The target is a GGDEF domain-containing protein from Aliarcobacter skirrowii.

Target sequence: MKLKQKTELLEKLSNYDGLTNIKNRRYFDDRLTQVYKDSKIKNTNLALMMIDIDFFKPYNDNYGHGKGDEALKIVAKTLENSILNTLDRPNDLVARYGGEEFVVLLSNIDLKELEEISNRVVKAIRDANIEHKFSKVASYLTISLGAVLYKSSNDLSIASIMKSADEALYEVKQKSRDNFLIKEI

Starting binder sequence: SFGFLFALGFTAEDLERLRAALEADDLRSFFLGPPEPGETPEDRRNRRDLYEYFSTNPSARRRLRDWLAQ

Predicted structure:
């Protein structure tokens, strides 16, 4: 293996999820720290989305892990296409955070834009039309999305921002699933 | 849903200690204990805010317990 090819492979292993080929948790964690600091300096907003696939354990249990892995790949690609498909937002980030969990970081964004993106993402997953006979909310695979819009003028820690997104996601999962909720903080 | 703890620098060994602290009802010692080597003021602020979150939210504690058991 030539040096250039080995260097490219090492970068892939360190920054990308091996199954879905989108950014991994390590890359997201580093970028979150940087965007948080930059938002304070520039006095801009940031948004964080936490996303879970609805009823994914029953999906894997009934269709098998091979089908589960294919679903993860489709979800990852759908998220990427729905969020990163604009040239005027080069700092936006989609990553797989673990098992069935995805995260999105959006810099310099307002509430109206966040609502539009959140709605587009949830709809795009529905429109992917991945069969899910074992879901309790639809005949196809859906996601739950919890988001926070953080105004950098408020002095909140990264932990507070992350826990608020987790709370939003939890509320969606308790109320309906297949939806989003945005909290301003 | 608590994978973000890794973003805040908690290791797998830290999470094992967290599970034990949660079962012992001693989250205060885990989050607000003496500073660890290399810990920054921002790290301590994150730990304080996590303590406040879990100590005041029984639902969050139950979800954390379930998540750690995976």
């Amino acid at each position: 293996m030539k040096l250039k090819q080995k260097t490219e492979l090492l970068e892939k292993l360190s920054n990308y999820d091996g199954l879905t080929n989108i950014k991994n948790r390590r890359y997201f964690d580093d970028r979150l720290t940087q965007v948080y600091k930059d938002s304070k300096i520039k006095n801009t907003n940031l948004a964080l989305m936490m996303i879970d696939i609805d009823f994914f354990k029953p999906y894997n249990d009934n269709y098998g892990h091979g089908k589960g892995d294919e679903a993860l790949k489709i979800v990852a690609k759908t998220l990427e296409n729905s969020i990163l498909n604009t040239l005027d937002r080069p700092n936006d980030l989609v990553a797989r955070y673990g098992g069935e969990e995805f995260v999105v970081l959006l810099s310099n964004i307002d509430l109206k834009e966040l609502e539009e993106i959140s709605n587009r993402v949830v709809k795009a997953i529905r429109d992917a039309n991945i069969e899910h006979k074992f879901s309790k909310v639809a005949s196809y695979l859906t996601i739950s999305l919890g988001a926070v819009l953080y105004k950098s003028s408020n002095d909140l820690s990264i932990a507070s921002i992350m826990k608020s997104a987790d709370e939003a996601l939890y509320e969606v999962k308790q109320k309906s699933r297949d939806n989003f909720l945005i909290k301003e903080i | 849903s608590f994978g973000f703890l890794f973003a805040l620098g908690f290791t797998a060994e830290d999470l094992e200690r967290l599970r034990a602290a949660l079962e012992a009802d001693d989250l205060r010692s885990f989050f607000l204990g003496p500073p660890e080597p290399g810990e920054t003021p921002e790290d301590r602020r994150n730990r304080r805010d996590l303590y406040e979150y879990f100590s005041t939210n029984p639902s969050a504690r139950r979800r954390l317990r379930d998540w750690l058991a995976q």

The structures and binding effects described here, however plausible, are computed predictions and not measurements.

The first mutant swaps N to Q at position 46 of the binder, where N46 rests against target A159 and hydrogen bonds to its backbone. Predicted affinity decreases, so the starting design remains the parent sequence. The mutant has no reliable modelled placement; a longer amide probably overshoots the backbone partner.

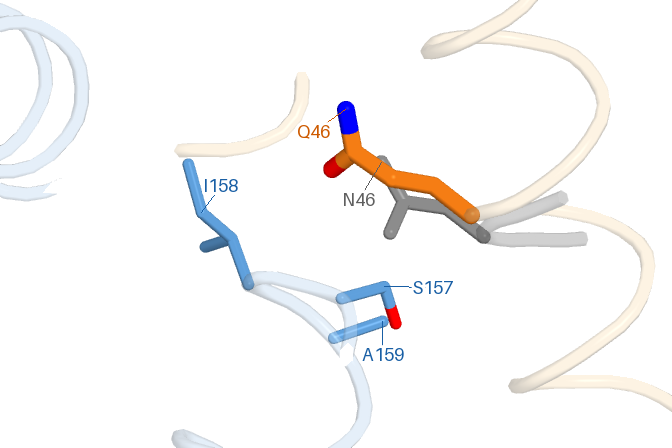
N to Q at position 46 near target S157, I158 and A159, with the old side chain gray, the new one orange and target residues blue. Only one of the repeated predictions is pictured each time, with dashes for its possible hydrogen bonds; a bond that most other predictions lack is treated as absent in the text.

The next swap is A to V at position 7, a first-helix residue lying against target D29. Predicted affinity is essentially unchanged, and the swap is not kept. Valine also reaches target Y97, as does a hydrogen bond from the binder's G3 backbone, but these additions bring no evident benefit.

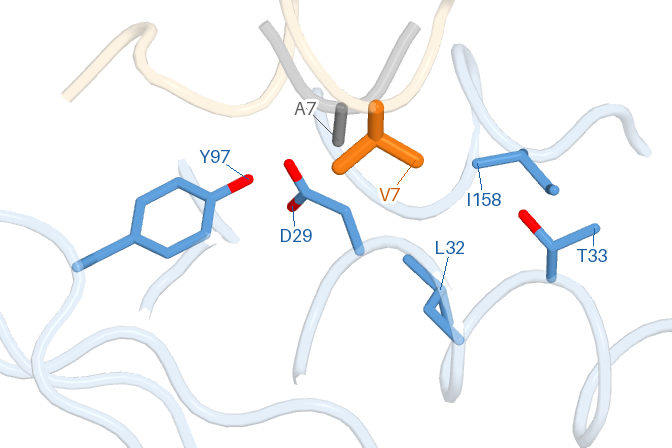
A to V at position 7, with target D29, L32 and Y97.

Three swaps come together: S to G at position 1, F to Y at position 6 and S to A at position 59. S1 grazes target E101 and D166, F6 leans on target R25, and S59 brushes target Y170. By the model, this mutant is more likely to bind, and it becomes the parent sequence. The G1 backbone hydrogen bonds to D166, Y6 stays on R25, and A59 makes no lasting contact. Elsewhere, binder A7 meets target M162 and binder Y53 hydrogen bonds to target E167. The new bonds may help, but no single swap can be credited.

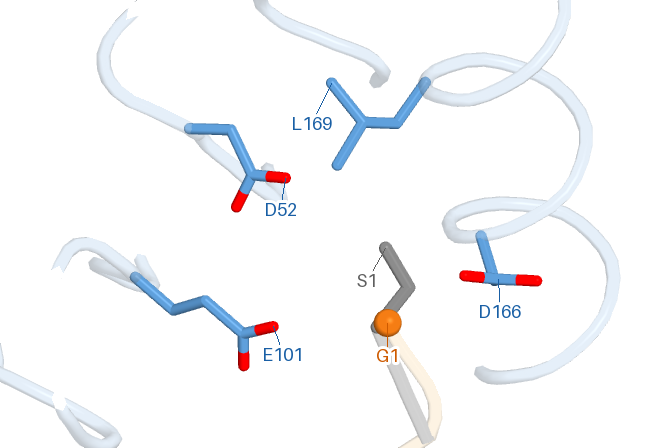
S to G at position 1, with target E101 and D166.

E to Q at position 42 neutralizes a fourth-helix residue that only skims target Y36, S157 and I158. Predicted affinity falls, and E42 stays. Glutamine makes the same faint contacts, which leaves the loss unexplained.

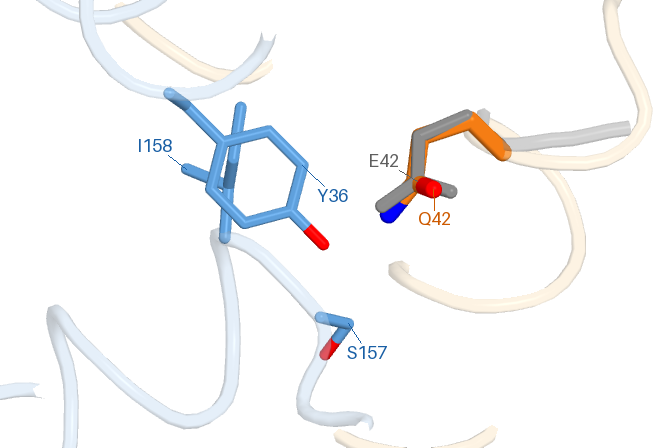
E to Q at position 42, with target Y36, S157 and I158.

G to R at position 3 adds a side chain where the first helix scarcely meets target Y97 and E101. Predicted affinity increases, and the swap is carried forward. Arginine lies along target Y97 and G98 and forms a salt bridge with E101. Its length and positive tip probably let it cover this strand surface while pairing with the acid.

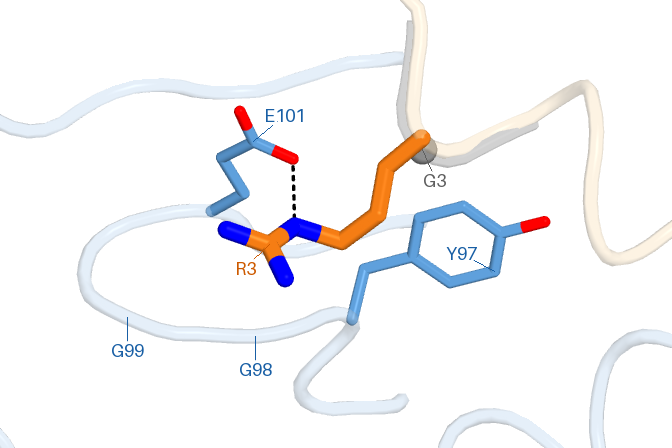
G to R at position 3, with target Y97, G98 and E101.

The neighboring swap, F to W at position 4, alters a ring seated against target M50, M162, K163 and D166. The mutant is more likely to bind, by the model, and replaces the parent sequence. Tryptophan keeps those partners and adds target Y97. Fuller coverage of this partly hydrophobic patch seems to outweigh losing the G1 bond to D166 and the A7 contact with M162.

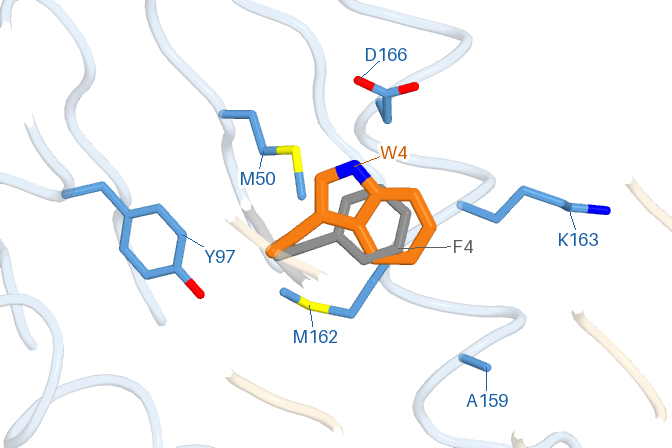
F to W at position 4, with target M50, Y97, M162, K163 and D166.

Y to D at position 53 replaces a fourth-helix ring that lies on target K163 and E167 and hydrogen bonds to the latter. Predicted affinity drops sharply, so Y53 is retained. Aspartate forms a salt bridge with K163 but sits close to the like-charged E167, and binder R3 loses a contact with target R25. The new ion pair apparently cannot offset repulsion and the missing ring.

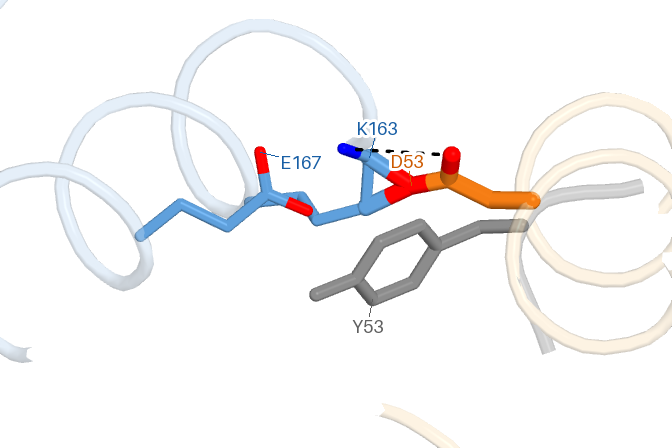
Y to D at position 53, with target K163 and E167.

Another mutant combines R to L at position 3, L to I at position 50 and R to K at position 63. R3 touches target R25, Y97 and G98 and pairs with E101; L50 rests on target A159; R63, in the fifth helix, pairs with target D166 and lies against Y170. The model finds the mutant much less likely to bind, and it is discarded. No dependable complex emerges. Leucine cannot pair with E101, a plausible cost, though the other swaps may contribute.

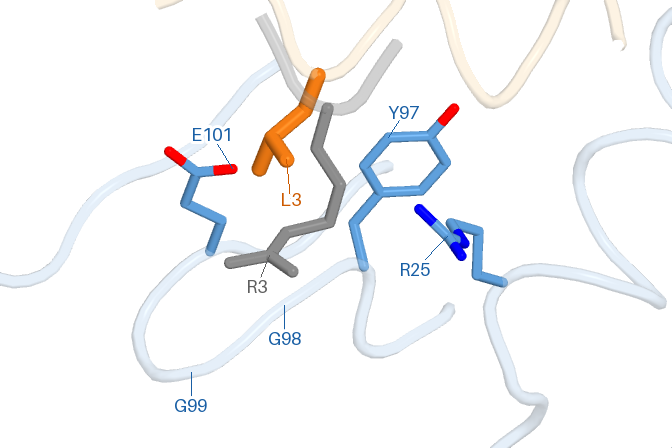
R to L at position 3, with target R25, Y97 and E101.

R to K at position 3 is next tested with L to V at position 8 and Y to Q at position 53. R3 and Y53 hold the contacts just described, while L8, in a loop, covers target I158 and A159. A large decrease in predicted affinity follows, leaving the parent sequence in place. K3 keeps only Y97, and V8 keeps both partners. Q53 stays on K163 and hydrogen bonds to target S160 instead of E167, while binder F54 gains contact with K163. Losing the links to E101 and E167 may explain the result; positive charge alone does not preserve the salt bridge here.

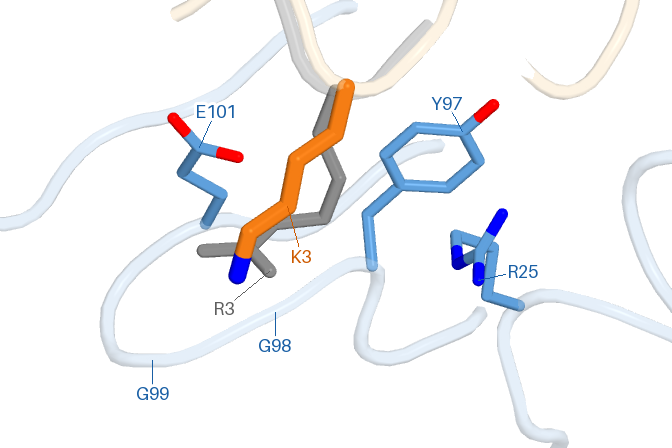
R to K at position 3, with target R25, Y97 and E101.

The following mutant carries Y to L at position 6, L to A at position 8 and E to D at position 42. The original residues respectively touch target R25, cover target I158 and A159, and skim the surface around target Y36. Predicted affinity decreases steeply, and none is kept. The binder's placement is uncertain. Smaller side chains may leave gaps, but their effects cannot be separated.

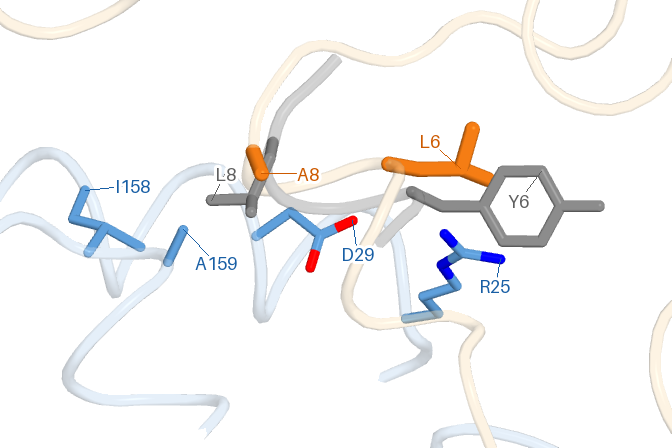
Y to L at position 6 and L to A at position 8, with target R25, D29, I158 and A159.

G to S at position 1 accompanies L to P at position 8 and E to Q at position 39. G1 lies loosely by target E101 and D166, L8 covers target I158 and A159, and the loop residue E39 has no persistent partner. Predicted affinity rises, making this the parent sequence. S1 hydrogen bonds to E101, P8 keeps leucine's partners, and Q39 remains unengaged. Binder A7 leaves target D29, regains M162 and forms a backbone hydrogen bond to Y97, while binder R3 leaves target R25. The first helix may be better seated, perhaps through proline stiffening the adjoining loop, although no swap is isolated.

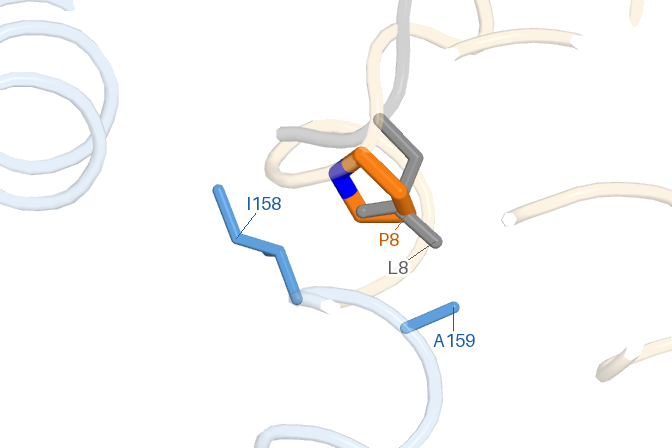
L to P at position 8, with target I158 and A159.

Y to S at position 53 shrinks the residue spanning target K163 and E167 while keeping a hydroxyl. By the model, binding becomes far less likely, and the swap is rejected. No convincing arrangement is found. Since serine adds no charge, this result and the aspartate mutant together suggest that tyrosine's ring and reach matter.

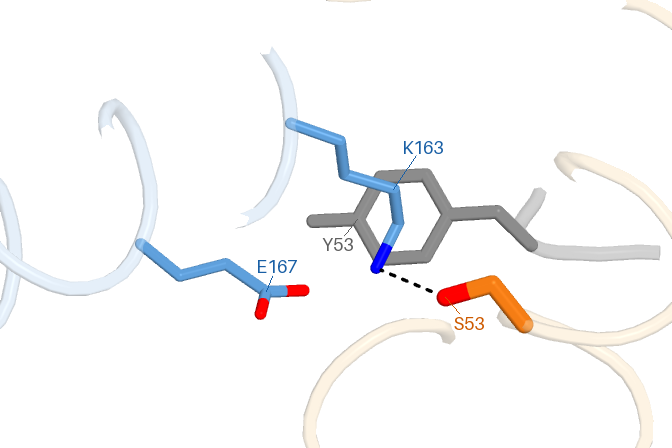
Y to S at position 53, with target K163 and E167.

A further mutant joins A to M at position 7, L to W at position 50 and R to M at position 63. A7 contacts target Y97 and M162, L50 contacts target A159, and R63 engages target D166 and Y170. Predicted affinity is greatly reduced, and the parent sequence stands. Without a trustworthy complex, crowding by the larger residues and loss of the D166 salt bridge remain possible explanations.

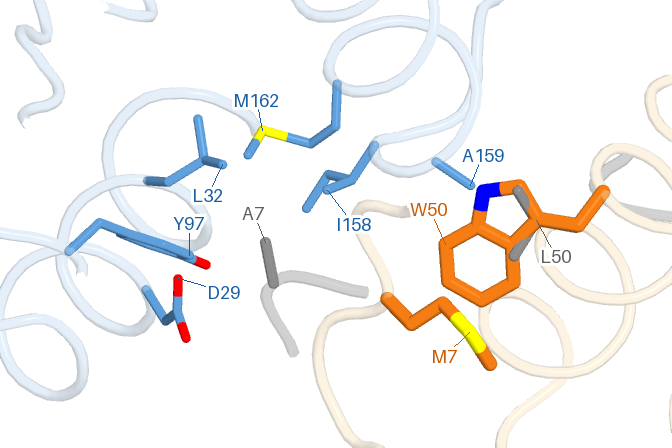
A to M at position 7 and L to W at position 50, overlaid on the parent's pose near target Y97, A159 and M162.

R to W at position 3, L to E at position 50 and R to F at position 63 replace the arginines paired with target E101 and D166 and the leucine on target A159. This mutant is much less likely to bind, by the model, and is set aside. Its position is unresolved. Removing both salt bridges or putting charge against a nonpolar residue could be responsible.

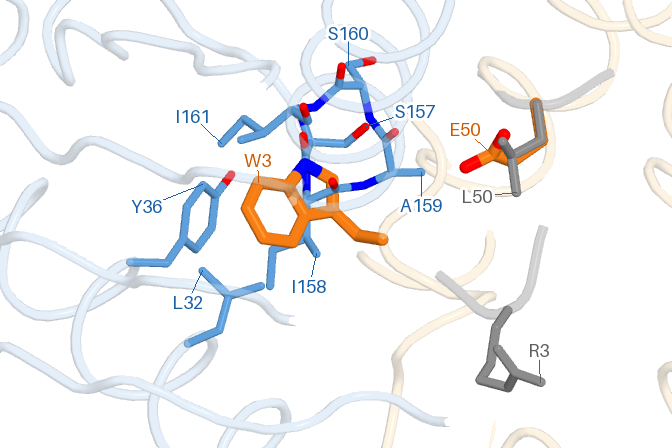
R to W at position 3 and L to E at position 50, overlaid on the parent's pose near target I158, A159 and S160.

F to I at position 2 changes a loop residue in only glancing contact with target D166. Predicted affinity falls substantially, so F2 stays. The model cannot place the mutant reliably, and that slight contact does not explain why.

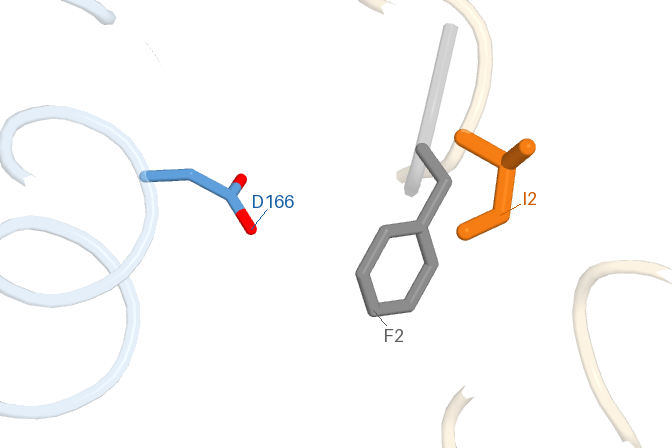
F to I at position 2, with target D166.

P to V at position 8 comes with D to E at position 49 and R to V at position 63. P8 covers target I158 and A159, D49 hydrogen bonds to target S157 and S160, and R63 pairs with target D166. The result is a large loss of predicted affinity, and nothing is carried forward. No well-defined complex appears. Glutamate may be too long for the serines and V63 cannot form a salt bridge, but neither effect is isolated.

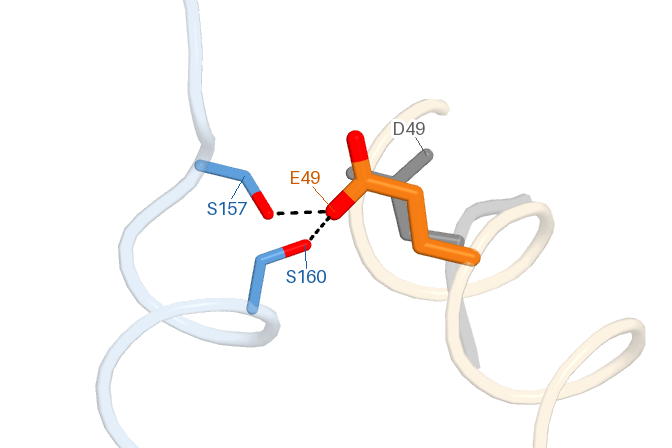
D to E at position 49, with target S157 and S160.

A to R at position 20 alters a second-helix residue with no regular target contact. Predicted affinity holds about level, and the swap is not adopted. Arginine also finds no partner, consistent with a site outside the interface.

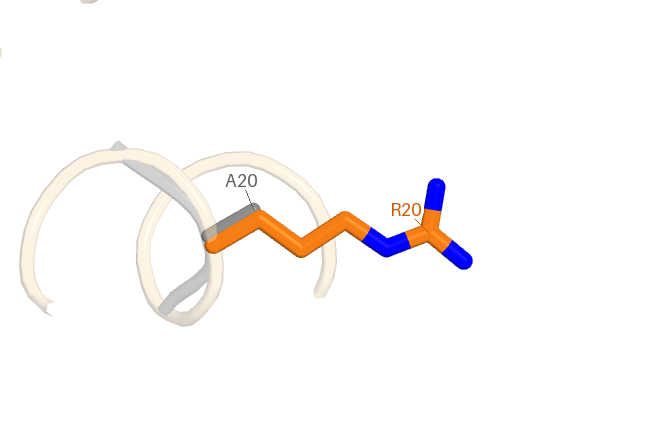
A to R at position 20, with no target residue close enough to draw.

The best design is the parent sequence that acquired P8. It differs from the start by R3, W4, Y6, P8, Q39 and A59, and has a confidently modelled interface and much higher predicted affinity.

Final binder sequence: SFRWLYAPGFTAEDLERLRAALEADDLRSFFLGPPEPGQTPEDRRNRRDLYEYFSTNPAARRRLRDWLAQ

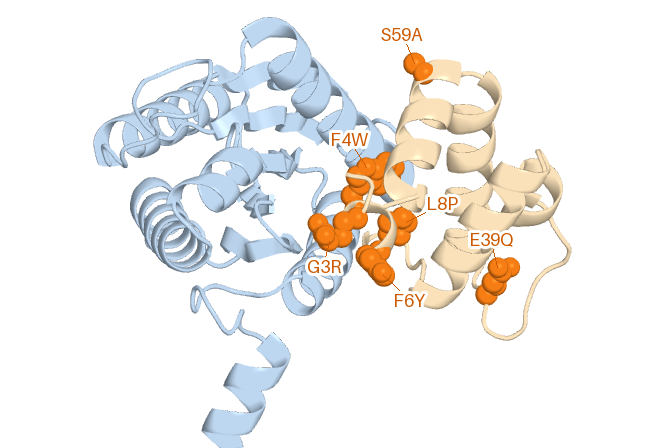
The final complex, with the target pale blue, the binder pale orange and side chains that differ from the start as orange spheres.

Against this target, the predictions favor arginine at binder position 3 to reach target E101, tryptophan at 4 over target M50 and M162, and tyrosine at 53 across target K163 and E167. Single swaps also support retaining binder N46 for the target A159 backbone, and F2 and E42 for reasons the contacts leave unclear.

Less directly, they favor binder S1 bonding to target E101, an aromatic residue at 6 on target R25, and compact nonpolar residues at 7 and 8 near target M162 and I158. The preferred design also keeps binder R45 paired with target D155, D49 bonded to target S157 and S160, L50 on target A159, and R63 paired with target D166. The predictions disfavor small or acidic residues at 53, a longer amide at 46, and combinations that replace R3 or R63, even with lysine.